Mutating a nanobody against the hydrolase GloC

A phenylalanine sits beside a cysteine on a helix of hydroxyacylglutathione hydrolase GloC, from Candidatus Acetothermia bacterium. Its aromatic ring offers a nonpolar surface within a site that also includes charged side chains and a stretch of loop.

The target sequence is: MVFQVLETPGHTPGSVTFKSGGMLFTGDTLFAGSCGRTDFPGGDWRAMLASLKRLYELPGEFKVYPGHEWTTTLGDERRTNCFMRQALDEA

The binder is a nanobody (VHH) of 116 residues, which starts as: EVQLQASGGGLVQAGGSLRLSCAASRSISSMRKNGWYRQAPGKQRELVASIMKSGKTYYPDSVKGRFAISRDNAENTVYLQMNSLKPEDTAVYYCNTIDGSMRRFWGQGTQVTVSS

Predicted complex (target, then binder):
């Protein structure tokens, strides 16, 4: 199995998302209905918004496996994740 | 720490309406998001409505046009108005809040049962 590494900083400067086939492993960047904290040292809310926009813009549908809580799909999050939608407006 | 108390569930006939309430122990006006989720037996928890600090709302297609989220900042209460209920809306409904540090807090569930 081959993973593509996407830089998705925000929670930390080095945060990444792994992409393989129809799967995204989003760590502490994207959660079902939420996103990662940026208030620890090295966190950056503007970087988080840019990273969420990058994920929004990926072509196609993906099963999303966050670092915490339950799985989701990128299609569902594009439609209803308020932080992802905020990223489109502000990033 | 934020404590959330969901109420207003019950048994209702298909086509009916219910209004759920979520009372918070602290001010909700500063929260980044307040939302309602539901979980039916054997299914994963899913979003049914969210409202941002700005007042902007989001709904999945399965409930759009039938459900409406609102809040009363003075009463620290978030509401979910559910209209045109269908048997597939049967679930335990949970409210949640996300604070300024992105911490997520959950209330206890309230059962909604829609009979055919």
């Amino acid at each position: 199995m081959v993973f593509q590494v996407l830089e998705t900083p925000g929670h930390t400067p080095g945060s990444v998302t792994f992409k393989s086939g129809g799967m995204l492993f989003t760590g502490d960047t994207l959660f079902a209905g939420s996103c990662g904290r940026t208030d620890f040292p090295g966190g950056d809310w503007r970087a988080m918004l840019a990273s969420l926009k990058r994920l929004y813009e990926l072509p196609g549908e993906f099963k999303v496996y966050p670092g915490h809580e339950w799985t989701t799909t990128l299609g569902d999050e594009r439609r209803t994740n308020c932080f992802m939608r905020q990223a489109l407006d502000e990033a | 720490e934020v404590q959330l108390q969901a109420s207003g569930g019950g048994l209702v006939q298909a086509g009916g309406s219910l209004r759920l309430s979520c009372a918070a122990s602290r001010s909700i006006s500063s929260m980044r998001k307040n939302g309602w989720y539901r979980q039916a037996p054997g299914k994963q928890r899913e979003l049914v409505a969210s409202i941002m600090k700005s007042g902007k709302t989001y709904y999945p297609d399965s409930v759009k046009g039938r459900f409406a989220i609102s809040r009363d900042n003075a009463e620290n209460t978030v509401y979910l108005q559910m209209n045109s209920l269908k048997p597939e809306d049967t679930a335990v409904y949970y409210c949640n809040t996300i604070d300024g540090s992105m911490r997520r807090f959950w209330g206890q569930g309230t059962q909604v049962t829609v009979s055919s």

Every structure and every outcome described here comes from computational prediction, and none is measured. Residues are numbered sequentially along each chain, without an antibody numbering scheme. The nanobody's variable loops are CDR1, CDR2 and CDR3, and the scaffold holding them is the framework. Each trial mutates the baseline, meaning the best design so far, and is compared with it.

1. In the binder's CDR3, I98 rests against target S34 and F83, while S101 hydrogen-bonds to target D39 and, through its backbone, to R37. What is the net effect of I98->R/S101->E on binding? A large predicted loss, and the baseline stays. The variant cannot be placed on the target with confidence. Arginine may be poorly suited to the nonpolar contact with F83, and glutamate may be repelled by D39, but the two mutations arrive together and neither can be singled out.

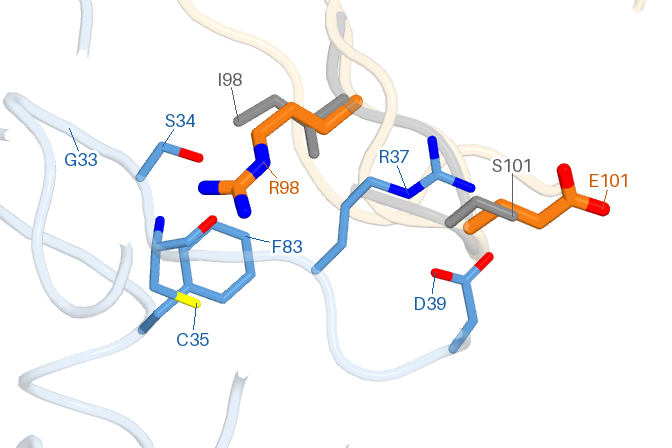
I98->R/S101->E is laid onto the earlier pose, with old side chains in gray, new ones in orange, and target residues including S34, R37, D39 and F83 in blue. In every panel, a dashed line is a polar contact in that particular model; the text counts only contacts that most of the models share.

2. The binder's M52, in CDR2, lies against the target helix at C82, F83 and Q86. Can M52->F be regarded as beneficial for engaging the target? No, it is predicted to be highly detrimental. No reliable pose emerges. Methionine is slender and flexible, so a rigid ring may not fit the same space with the surrounding binder residues as they stand.

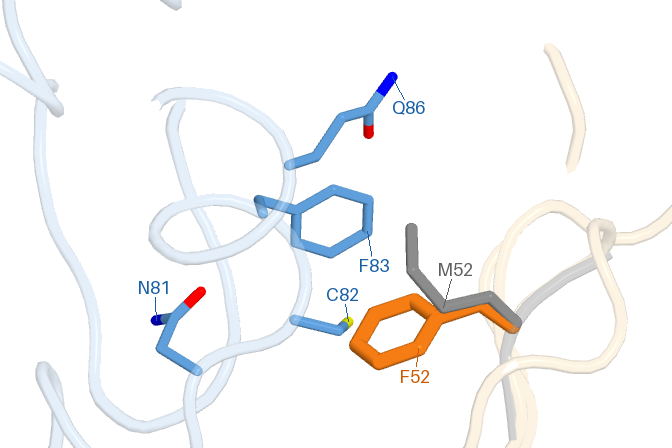
M52->F is laid onto the earlier pose, beside target N81, C82, F83 and Q86.

3. Also in CDR2, the binder's K56 forms a salt bridge with target D89. Does K56->N leave binding unchanged? No, predicted binding goes down. N56 makes no lasting contact with the target. Asparagine is shorter than lysine and uncharged, so the likely cost is the lost attraction to the acidic side chain on the helix.

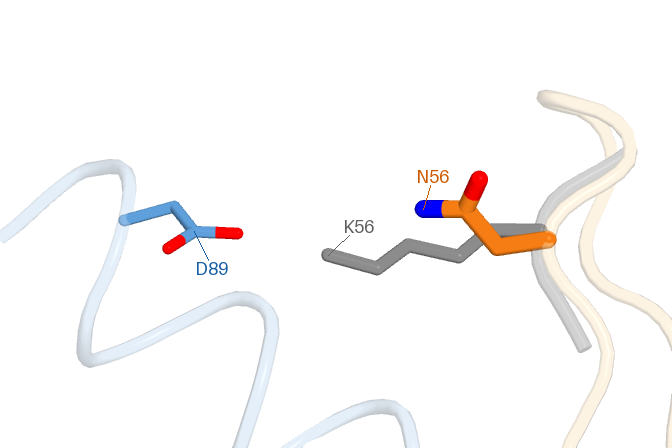
K56->N is shown with target D89.

4. The binder's S101 hydrogen-bonds to D39 in the target loop, and its backbone bonds to target R37. What is the net effect on binding of S101->N? Essentially none is predicted, and serine is retained. N101 rests against D39 without either hydrogen bond. This suggests that those bonds contribute little, or that the new contact makes up for them.

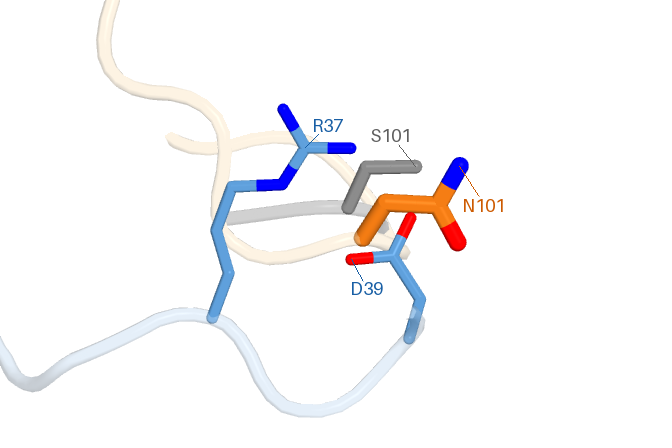
S101->N is shown with target R37 and D39.

5. In CDR3, the binder's R103 only grazes target R37. Is R103->G beneficial for engagement? No, the modelled effect is severely detrimental. The variant has no dependable pose, and the loss of so faint a contact does not explain that. One possibility is that glycine, with its greater backbone freedom, loosens the CDR3 shape that presents the neighboring residues to the target.

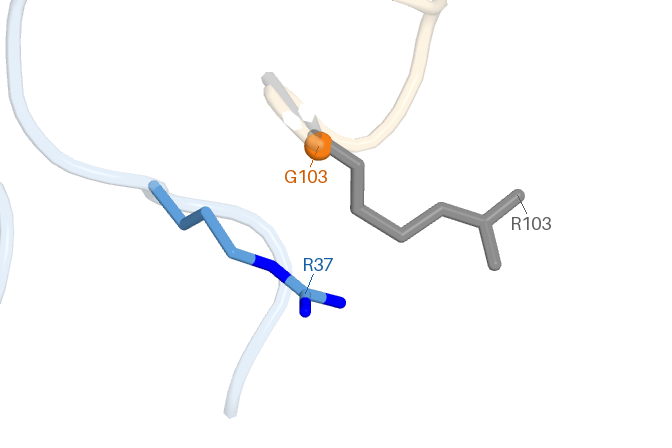
R103->G is shown with target R37.

6. The binder's M102, in CDR3, nestles against target C35, R37 and F83. Does M102->N leave binding unchanged? Yes, computed binding is about the same, and methionine stays. N102 hydrogen-bonds to the backbone of target G36 and touches W45. Nearby, binder S101 gains a backbone-to-backbone hydrogen bond with target T38, while binder R104 gains contact with target F31 and loses its bond to the backbone of A32. The new interactions appear to offset the lost ones.

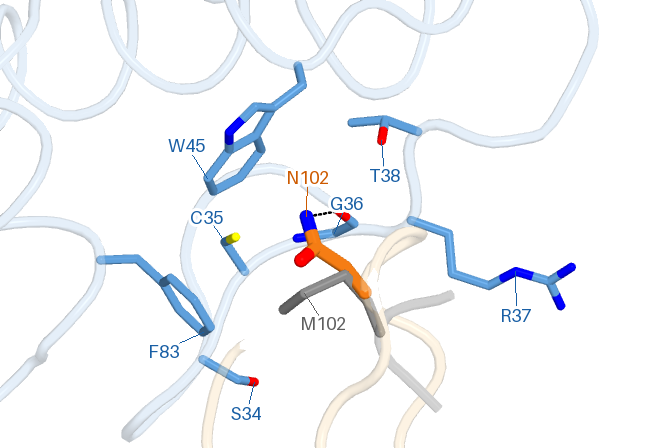
M102->N is shown with target residues including C35, G36, R37, W45 and F83.

7. In CDR1, the binder's K33 hydrogen-bonds to the backbone of target G33 and lies against C82 and F83. What is the net effect when the baseline is altered by K33->N? A large gain in predicted binding, and this variant becomes the baseline. N33 keeps only the contact with C82, and the salt bridge from binder K56 to target D89 also drops out. The contacts alone therefore do not account for the gain. A plausible reading is that a small neutral side chain is easier to bury beside C82 and F83 than a long charged one, which must shed tightly held water.

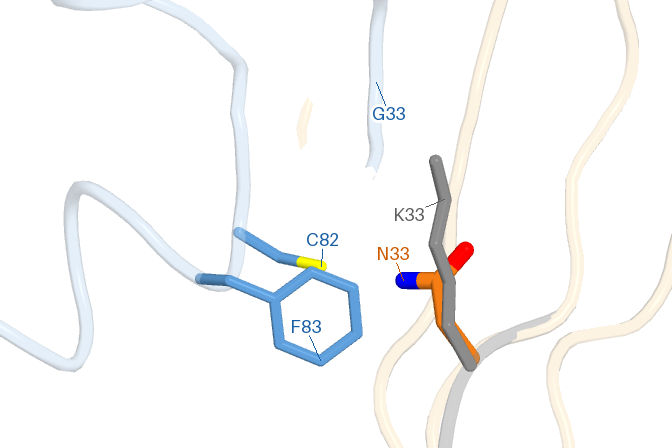
K33->N is shown with target G33, C82 and F83.

8. With N33 in place, the binder's M52 rests on target C82 alone. Can M52->F be regarded as beneficial in this setting? No, it is again predicted to be highly detrimental. As before, the binder finds no trustworthy placement. Shortening the side chain at binder position 33 is apparently not enough to accommodate the ring.

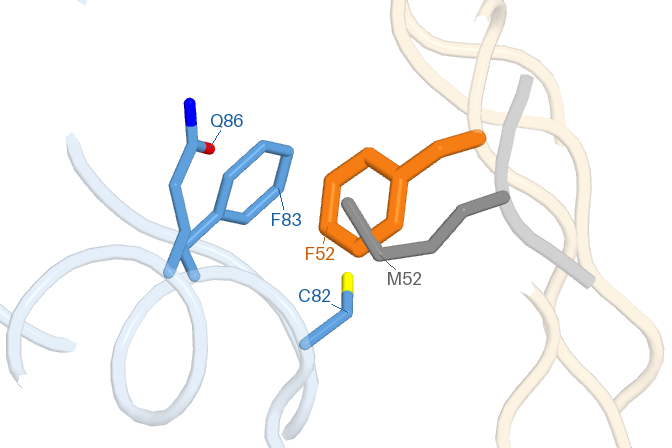
M52->F is shown with target C82, F83 and Q86.

9. In the same baseline, binder M52 touches target C82, and binder S101 just brushes target R37 and D39. Does M52->F/S101->Y leave binding unchanged? No, predicted binding falls sharply. F52 reaches C82, F83 and Q86 on the target, while Y101 hardly meets R37. Elsewhere, binder R32 loses target F83, and the framework's Y37 and R45 lose their contact and backbone hydrogen bond, respectively, with target W70. The ring may gain its local fit at the expense of the wider interface, although the tyrosine's share cannot be separated out.

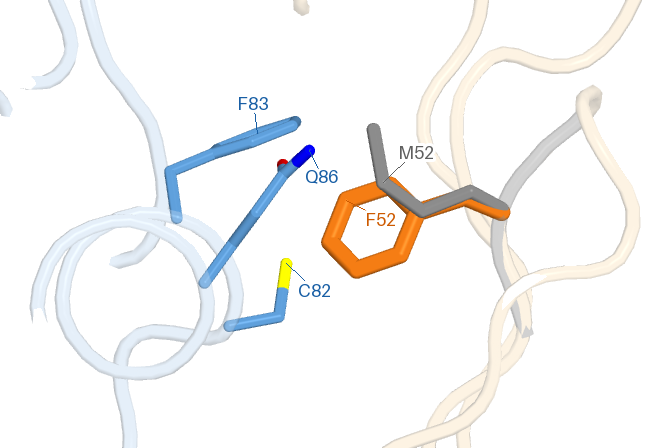
M52->F is shown with target C82, F83 and Q86, with the old binder laid onto the new pose.

10. Within CDR2, the binder's M52 contacts target C82, and its Y58 lies across target T80, C82 and R85. What is the net effect of M52->F/Y58->D on binding? A predicted net gain, and both mutations join the baseline. F52 sits against target C82, F83 and Q86, and D58 both touches R85 and forms a salt bridge with it. The pose shifts as well. Binder Y37 leaves target W70 to hydrogen-bond with the backbone of T80, binder Q44 trades its bonds with target T71 for a bond with R79, and binder L47 meets target R85. Since M52->F alone fares badly, the smaller, negatively charged aspartate probably allows a placement in which the ring fits. Y58->D is not tested alone, so what F52 itself adds is uncertain.

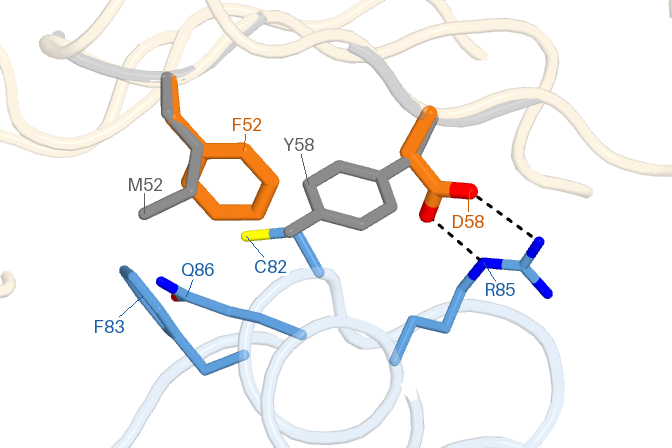
M52->F/Y58->D is shown with target C82, F83, R85 and Q86, with the old binder laid onto the new pose.

11. The binder's S50, in CDR2, has only a glancing contact with target C82, as its S101 does with target R37. Is S50->T/S101->P beneficial for engagement? No, it is computed to be very detrimental. No convincing pose is found. Threonine's extra methyl group could crowd the area near C82, or proline could force an awkward bend on CDR3, and this trial cannot distinguish the two.

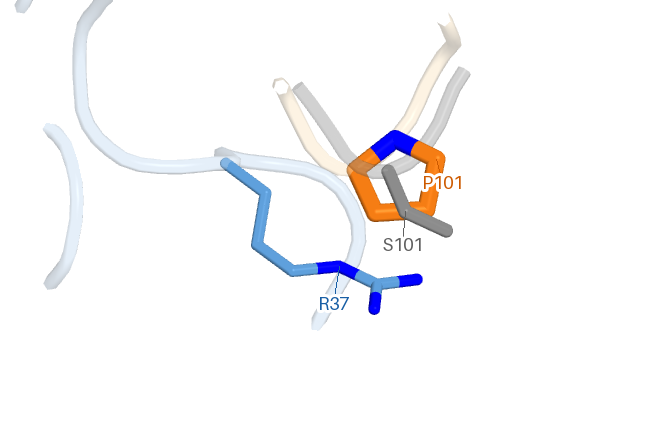
S101->P is laid onto the earlier pose, beside target R37.

12. In CDR1, the binder's R32 leans on the ring of target F83. Does R32->K leave binding unchanged? Yes, predicted binding is much the same, and arginine is kept. K32 makes the same contact with F83. Both residues carry a positive charge at the end of a long hydrocarbon stem, which probably lets either serve here.

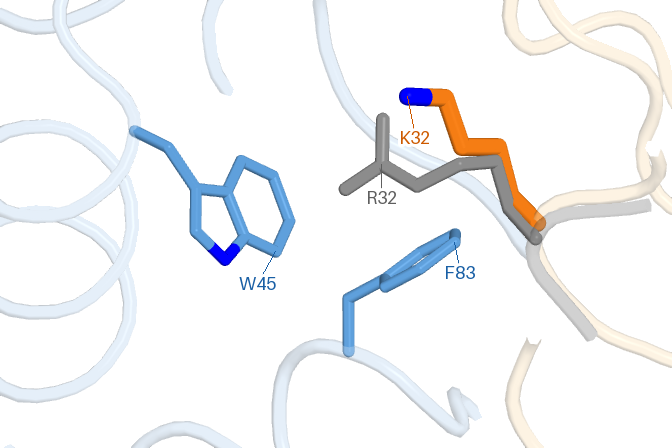
R32->K is shown with target W45 and F83.

13. The binder's R104, in CDR3, lies along the target loop at G33 and S34. What is the net effect on binding of R104->Y? A predicted net loss. Y104 touches S34 and hydrogen-bonds to target E69, but the contact with G33 is gone, as is the bond from binder Y37 to the backbone of target T80. The broad, rigid ring may fit this stretch of loop poorly, in a way that the new hydrogen bond does not repay.

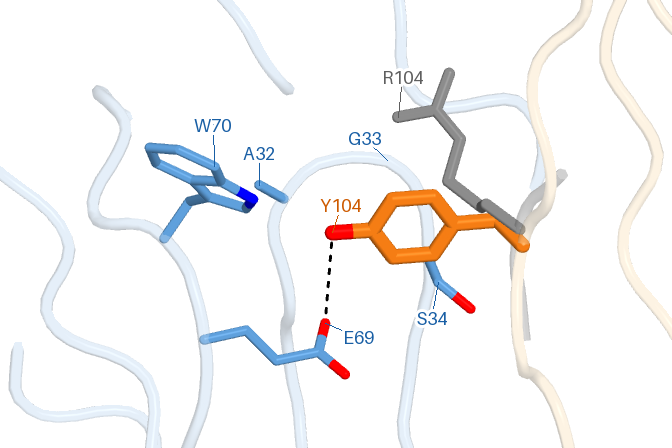
R104->Y is shown with target A32, G33, S34, E69 and W70.

14. The baseline still has binder R104 against target G33 and S34. Can R104->I be regarded as beneficial for engaging the target? Yes, it is predicted to be beneficial, and I104 enters the baseline. The isoleucine rests on G33. Glycine has no side chain and leaves its backbone accessible, so a compact nonpolar partner may suit it better than arginine or tyrosine does. The bond from binder Y37 to target T80 disappears here too, which suggests that its loss alone does not explain the tyrosine result.

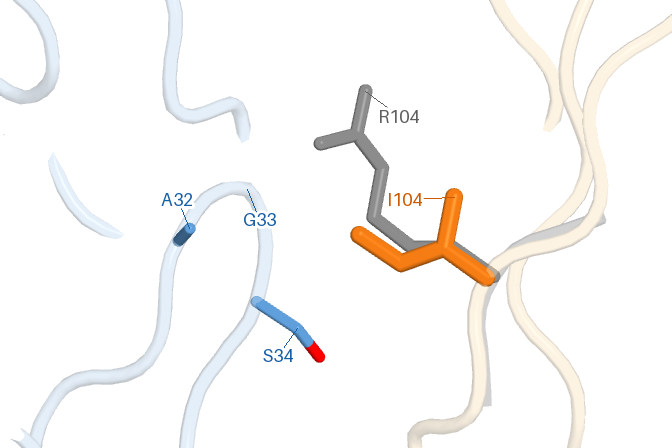
R104->I is shown with target A32, G33 and S34.

15. The binder's S101 remains at the fringe of the interface, just grazing target R37. Does S101->G leave binding unchanged? Yes, modelled binding is about level, and serine stays. G101 grazes R37 in the same way, and binder Q44 gains a hydrogen bond to target D76 with no evident benefit. Together with S101->N, this implies that the serine hydroxyl is dispensable.

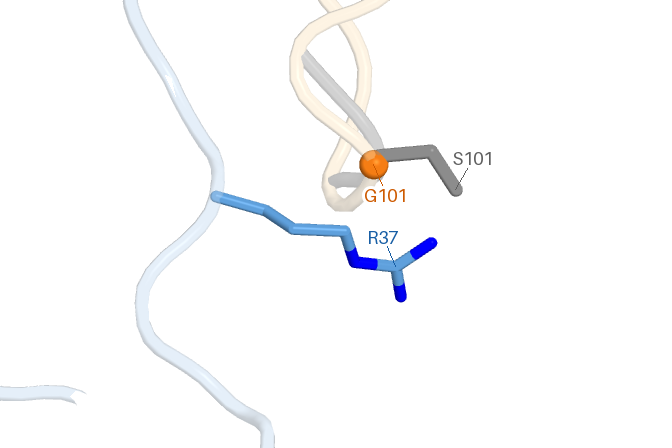
S101->G is shown with target R37.

16. The binder's D58 lies against target R85 and forms a salt bridge with it. What is the net effect of D58->Y, which restores the starting residue? A net loss in predicted binding, so aspartate remains. Y58 still touches R85 but cannot pair with its charge. Binder Y37 gains contact with target T80, while binder R32 loses target F83 and binder L47 loses target R85. This single mutation isolates position 58 and supports the idea that aspartate helps seat a binder carrying F52, through its charge, its smaller size or both.

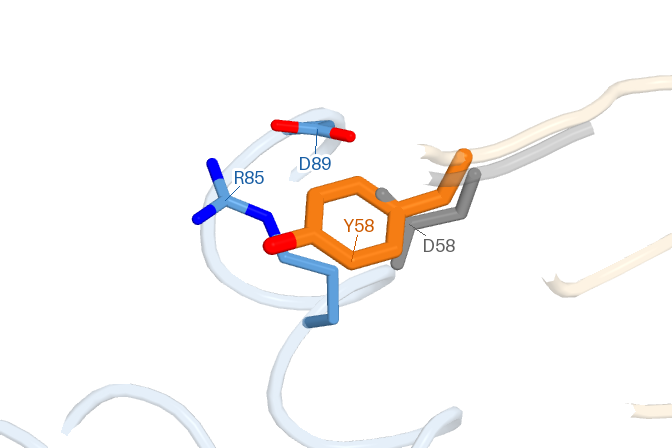
D58->Y is shown with target R85 and D89.

The best design overall is the baseline from trial 14, which carries K33->N/M52->F/Y58->D/R104->I. It is predicted to bind far better than the starting design, and its interface is modelled with confidence.

Its sequence is: EVQLQASGGGLVQAGGSLRLSCAASRSISSMRNNGWYRQAPGKQRELVASIFKSGKTDYPDSVKGRFAISRDNAENTVYLQMNSLKPEDTAVYYCNTIDGSMRIFWGQGTQVTVSS

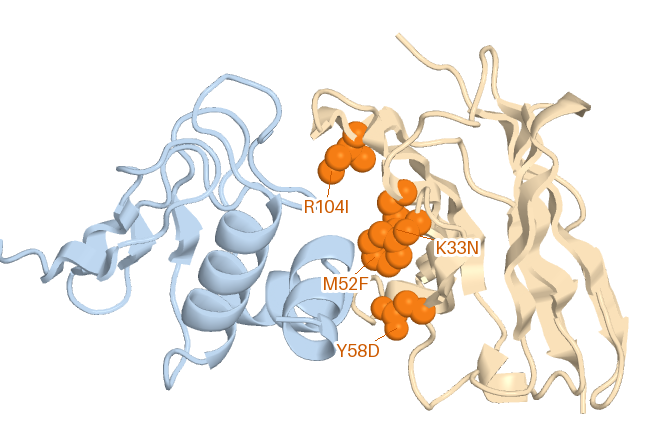
The whole final complex is shown with the target in pale blue, the binder in pale orange, and the side chains that differ from the start as orange spheres.

The predictions favor a binder that covers the target's C82 and F83 with mostly uncharged surface. In the final model, binder F52, I98 and M102 gather around F83, along with R32, for which lysine serves about equally well. At binder position 33, beside target C82, small neutral asparagine is strongly preferred to lysine. Toward the target loop, compact nonpolar isoleucine is favored at binder position 104 over arginine or tyrosine. Position 102 accepts methionine or asparagine in the starting design, and position 101 tolerates serine, asparagine or glycine.

Along the target helix, the predictions favor complementary charges: an acidic residue at binder position 58 facing R85, and a basic one at position 56 facing D89 and E90. The framework takes part too, with binder Q44 bonded to target R79 and binder L47 against target T80 and R85.

The predictions argue against phenylalanine at binder position 52 without aspartate at 58, and against glycine at 103. They also disfavor the pairs I98->R/S101->E and S50->T/S101->P, although the responsible mutation in each is unknown. Above all, they favor choosing positions 52 and 58 together, because the side chain this target accepts at 52 appears to depend on how the rest of the binder sits against the helix.